# Mutating a minibinder against 6-carboxy-5,6,7,8-tetrahydropterin synthase

The target is 6-carboxy-5,6,7,8-tetrahydropterin synthase, or a domain of it: MKICIDGWKSGLTFSSAHFLPDYSNCSRLHGHTYAVHVVIEGEVSSGILIDFRIVKEKIREIIGKIDHKVIISSEGMLEIKKGKEIEIRYKDRRYVIPEEDCVLLPIFSSSAENLATYILDEFLKLIDKKNIRKIEIGVDEGYGQGAWAKWEK

The starting design is a 90-residue minibinder: GSLSSKPAELKGGRFIKLMREEDDGKLTGTLFFYDGNRNVKITPKYKSDDDLIAAVRANIDEIRRQLPAFANLSPEEIIELVRKFLAAVN

The predicted pose of the binder on its target:
Amino acid sequence: MKICIDGWKSGLTFSSAHFLPDYSNCSRLHGHTYAVHVVIEGEVSSGILIDFRIVKEKIREIIGKIDHKVIISSEGMLEIKKGKEIEIRYKDRRYVIPEEDCVLLPIFSSSAENLATYILDEFLKLIDKKNIRKIEIGVDEGYGQGAWAKWEK
Amino acid sequence: GSLSSKPAELKGGRFIKLMREEDDGKLTGTLFFYDGNRNVKITPKYKSDDDLIAAVRANIDEIRRQLPAFANLSPEEIIELVRKFLAAVN
Repeated sequence: MKICIDGWKSGLTFSSAHFLPDYSNCSRLHGHTYAVHVVIEGEVSSGILIDFRIVKEKIREIIGKIDHKVIISSEGMLEIKKGKEIEIRYKDRRYVIPEEDCVLLPIFSSSAENLATYILDEFLKLIDKKNIRKIEIGVDEGYGQGAWAKWEK
Repeated sequence: GSLSSKPAELKGGRFIKLMREEDDGKLTGTLFFYDGNRNVKITPKYKSDDDLIAAVRANIDEIRRQLPAFANLSPEEIIELVRKFLAAVN
């Protein structure tokens, strides 16, 4: 059995700002509205594979922590000083942003691929995988472009 | 709070970064080794530079195996790079 949730149609969206160092125009601070797609494969138990409402609830819990924030990748090349303000340095660029406006994610960079992997890893902590064989998380940066991360039993 | 060092670029496209965090009133340290694509993280039980170096020694084979950019260095060369890096970020 396979279930699919379209993030745009289901409202699994968030809006965040970020920048990708060393990547031309993406190196400037800018934003996207993202959508999160979910594909789950496994065996049916008691007539369902997993409740769509539970899946959406858990994804909303994860993305709700990211929504309306500047995404800061803490495990990559950025030099970060955390305090009342977050100071970010990379090469000749410097940003100072209120702490409450930032979310530090343990990722190398805020690319769609790394966000998809992060959301997948967090989602895996929140669900019962007993009857689930495969989970895929897609993250779109605006309509029509995105990246996918996969977990298999 | 937390404070990460400026990453040190090394010959051959390698980078080292140190993140220090305050945890329950104690300062901890995590070394990140990067090859521009993947990383290996080393977090010792203790937070001194000697503890970081000892933890790197204990994980030297993993660093070399996971990060091709470090595989051409001997264990002793990697330790010396770490010593120089830690001296520079203090």

The site centres on a target loop, S74 to L78, and the strand that follows, E79 to K82, with L104 and F108 nearby. It offers backbone hydrogen-bonding groups, two glutamates and hydrophobic side chains such as M77. All structures and outcomes here are computed, not measured. Each variant is made from the working design, the best so far, and compared with it.

## P7L

Binder P7, in the first strand, rests against target M77 and E79. What does leucine do here?

The modelled interaction gets much stronger, and P7L is kept. L7 touches the same residues and adds a hydrogen bond from its backbone to target E79. Binder S5 also bonds to the backbone of target I80, and binder Y34 reaches target M77. Proline lacks a backbone NH, so replacing it probably lets the strands pair better.

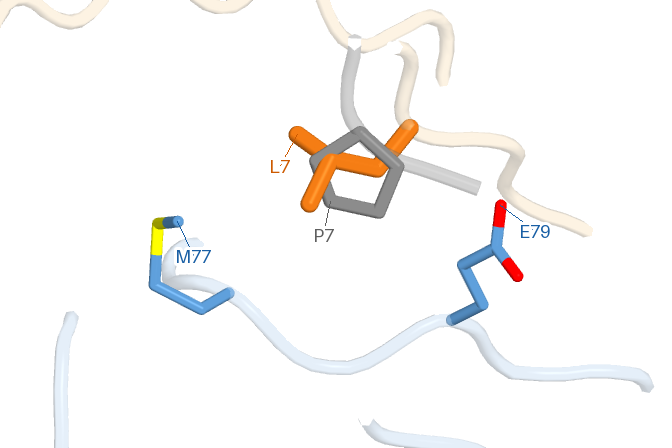
P7L beside target M77 and E79, with the old side chain gray, the new one orange and target residues blue. Dashes in these pictures mark polar contacts in a single prediction; the description keeps to bonds found in a majority of the models.

## K17F

Binder K17, in the second strand, hydrogen-bonds to the backbone of target S74, G76 and L78. How does phenylalanine compare?

It ranks far worse, so K17 stays. The variant cannot be placed reliably on the target, leaving its contacts unknown. Lysine's ammonium group presumably anchors the loop's carbonyls, which a phenyl ring cannot do.

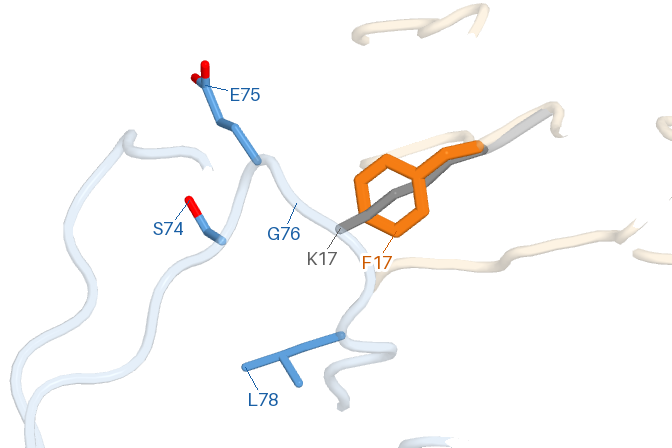
K17F laid onto the earlier design's pose, with target S74, E75, G76 and L78.

## G1D

G1, at the binder's N-terminus, has no lasting contact with the target. What follows from making it aspartate?

Computed binding is essentially unchanged, and G1 stays. D1 finds no steady partner either, which likely explains why its charge matters little.

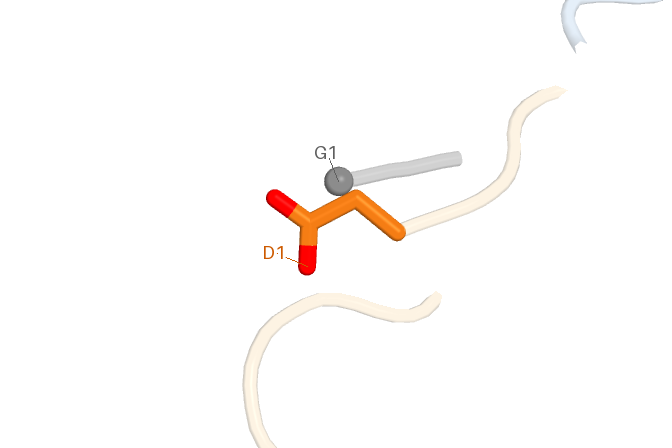
G1D, with no target residue close enough to draw.

## L7F and K17L

Binder L7 lies against target M77 and E79, while binder K17 bonds to the target loop's backbone. What if they become phenylalanine and leucine, respectively?

Computed binding goes down sharply, and neither mutation is kept. F7 preserves leucine's contacts, but L17 merely touches target E75, and binder Y34 loses contact with target G76 and M77. The missing loop hydrogen bonds are a plausible cause, though this pair cannot apportion the blame.

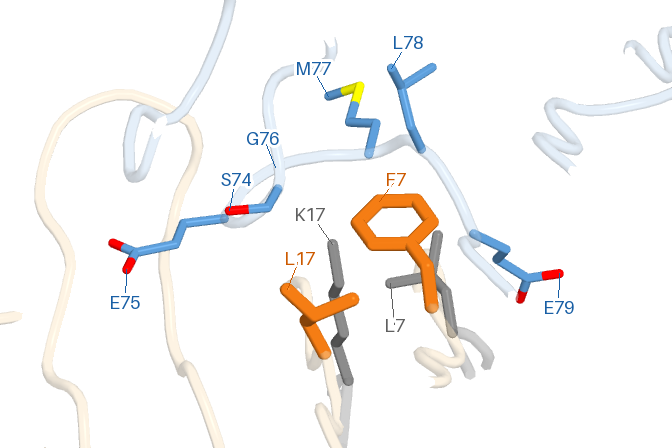
L7F and K17L with target residues S74 through E79.

## K41G

Binder K41, in the fourth strand, leans on target E75 and forms a salt bridge with it. How does glycine fare?

This variant is expected to be a weaker binder and is set aside. G41 makes no steady target contact, suggesting that the charge pair is useful, although glycine may also loosen the strand.

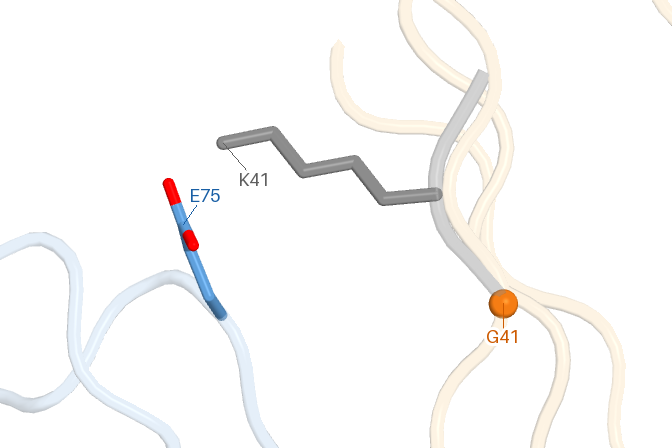
K41G with target E75.

## Y34F and N39S

Binder Y34, in the third strand, hydrogen-bonds to the backbone of target E75 and G76 and contacts target G76, M77 and F108. Binder N39 grazes that same F108. What comes of phenylalanine at 34 and serine at 39?

The pair ranks better, and both join the working design. F34 keeps the ring's packing without the hydrogen bonds, while S39 has no steady contact. A purely nonpolar ring may suit this hydrophobic patch, but either mutation could be responsible.

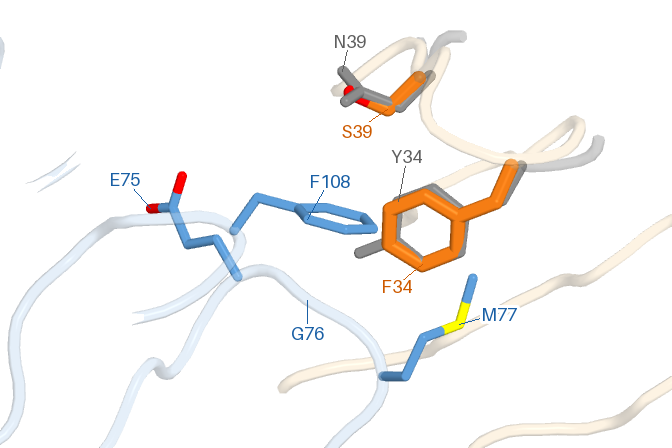
Y34F and N39S with target E75, G76, M77 and F108.

## S4Q

Binder S4, in the first strand, only brushes target I80 and K81. Does the longer glutamine change anything?

The ranking holds about level, so S4 remains. Q4 is just as peripheral, which may be why. Binder L3 loses its contact with target L104 at no evident cost.

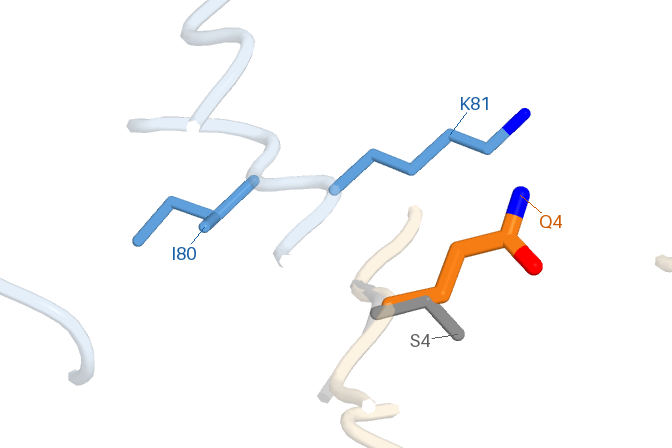
S4Q with target I80 and K81.

## K41V

Binder K41 still pairs with target E75. What is the effect of valine, a residue common in strands?

The modelled interaction gets weaker, and K41 is retained. V41 has no steady target contact, and binder S5 loses its bond to target L78. Since glycine and valine both fall short, the lost salt bridge is a likelier explanation than strand flexibility.

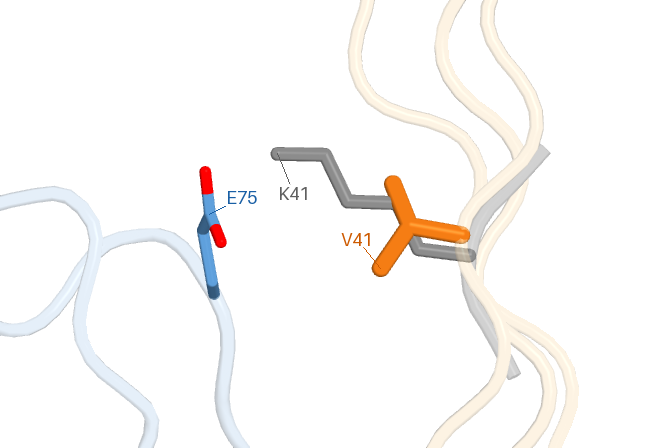
K41V with target E75.

## F15Y

Binder F15, in the second strand, sits against target M77. What does tyrosine's added hydroxyl do?

Computed binding stays about the same, and the mutation is not adopted. Y15 still contacts target M77, and its hydroxyl apparently adds nothing to the interface.

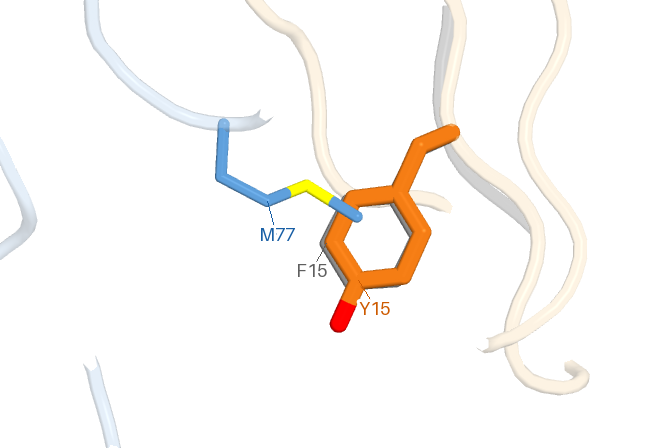
F15Y with target M77.

## K6G

Binder K6, in the first strand, makes only glancing contact with target E79. What happens with glycine?

The variant ranks worse, so K6 stays. G6 still skims target E79, but binder S5 no longer bonds to target L78. Glycine may make the pairing strand too flexible, or remove a loose attraction between lysine and glutamate.

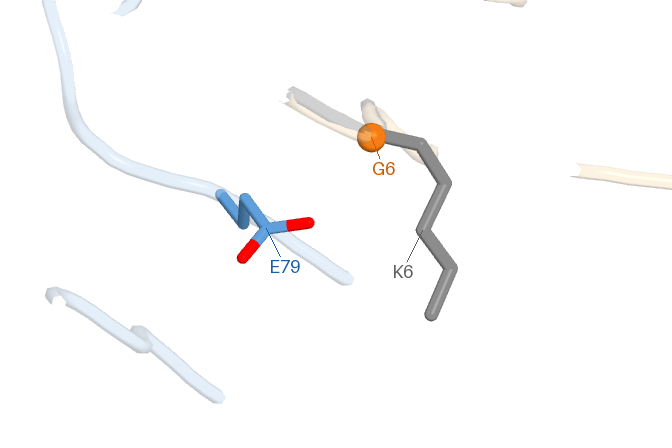
K6G with target E79.

## S5N and F34Y

Binder S5 hydrogen-bonds to the backbone of target L78 and I80, and binder F34 contacts target G76, M77 and F108. How do asparagine at 5 and tyrosine at 34 perform together?

A much weaker binder is expected, and both are dropped. N5 packs against target E79 and I80 and keeps the I80 bonds, but lacks the one to L78. Y34 regains its bonds to target E75 and G76. Serine may fit the backbone better, or burying tyrosine's hydroxyl may cost more than its bonds repay; the two effects are not separated.

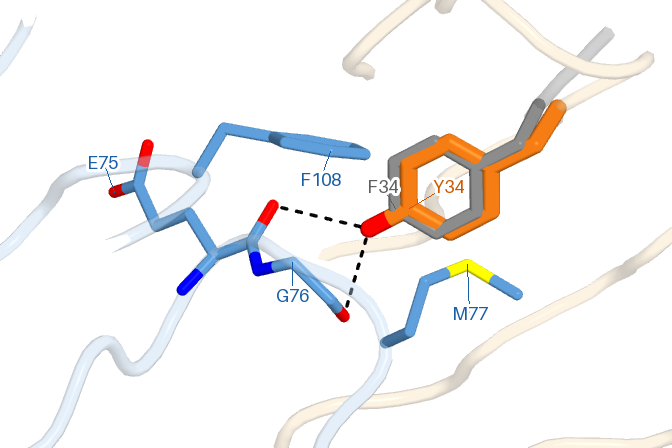
F34Y with target E75, G76, M77 and F108.

## F15V

The ring of binder F15 meets target M77. Where does the smaller valine leave the design?

Computed binding goes up, and F15V is carried forward. V15 touches the same methionine, so the contacts do not explain the gain. Perhaps a compact, strand-favoring side chain fits more easily than either aromatic ring.

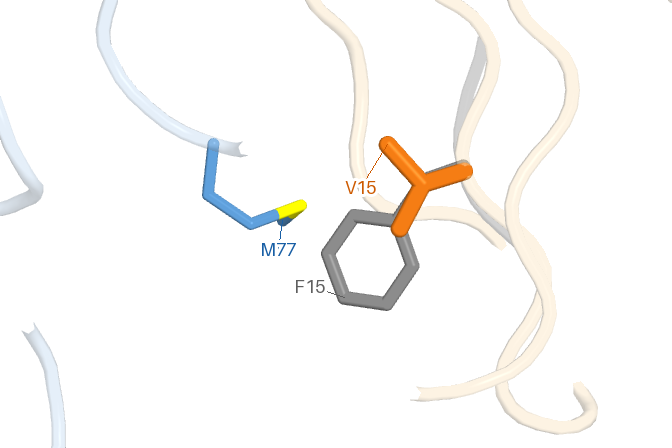
F15V with target M77.

## S2A and K17R

Binder S2 lightly touches target K82, and binder K17 bonds to the backbone of target S74, G76 and L78. What results from alanine at 2 and arginine at 17?

The modelled interaction gets far weaker, leaving the working design unchanged. A2 remains marginal and R17 bonds to the same residues as lysine, but binder F34 loses contact with target M77. The bulkier arginine may disturb packing around the loop, though a role for S2A cannot be excluded.

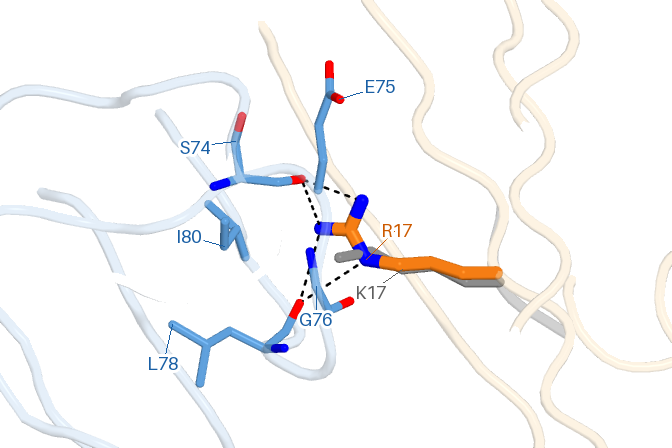
K17R with target S74, E75, G76, L78 and I80.

## F32R

Binder F32, in the third strand, lies against target E75. How does arginine do beside this glutamate?

It ranks worse, and F32 is retained. R32 touches target E75 and forms a salt bridge with it, but binder K41 loses both its contact and its bridge. The mutation seems to trade one charge pair for another while giving up the ring.

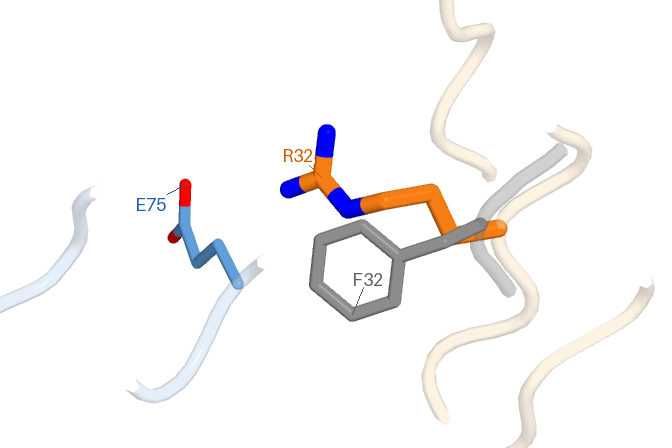
F32R with target E75.

## L7F

Binder L7 contacts target M77 and E79, with a backbone hydrogen bond to the latter. What does phenylalanine do on its own?

Computed binding goes down steeply, so L7 stays. F7 keeps those interactions and also reaches target L78 and Y90, while binder K6 settles against target E79. Despite the added contacts, the ring may be too bulky to sit comfortably. L7F could therefore have contributed to the earlier loss alongside K17L.

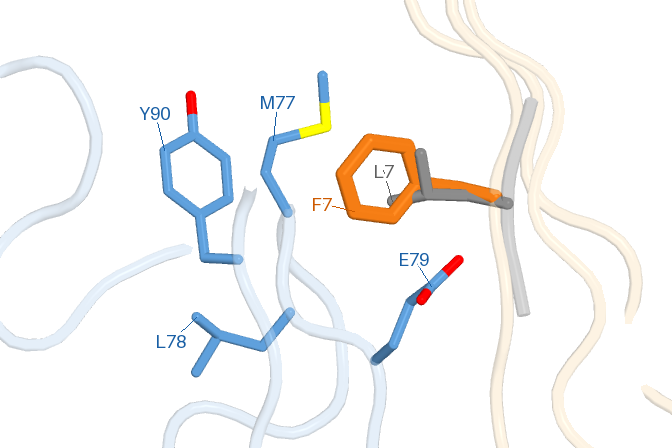
L7F with target M77, L78, E79 and Y90.

## What this target wants from a binder

The best design carries P7L, F15V, Y34F and N39S: GSLSSKLAELKGGRVIKLMREEDDGKLTGTLFFFDGNRSVKITPKYKSDDDLIAAVRANIDEIRRQLPAFANLSPEEIIELVRKFLAAVN

It ranks far better than the start, and its interface is predicted with confidence.

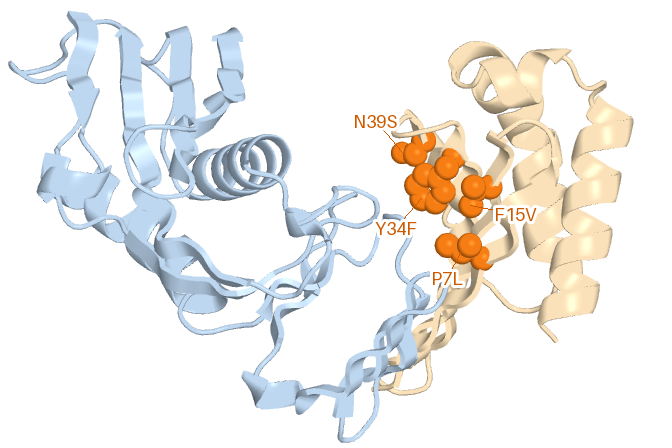
The final complex, with the target pale blue, the binder pale orange and side chains that differ from the start as orange spheres.

The predictions favor a binder strand that pairs with the target's, through backbone bonds from binder L3, S5 and L7 to target K82, I80 and E79. Leucine is preferred at binder position 7, and compact valine at 15, both against target M77. Binder F34 covers target M77 and F108, though its advantage over tyrosine appears only in paired mutations. On the polar side, the predictions favor binder K17 for the loop backbone, and binder K41 with F32 for target E75.

They argue against proline or phenylalanine at binder position 7, glycine at 6, replacing the lysine at 17 or 41, and a competing arginine at 32. Extra contacts alone do not ensure stronger predicted binding.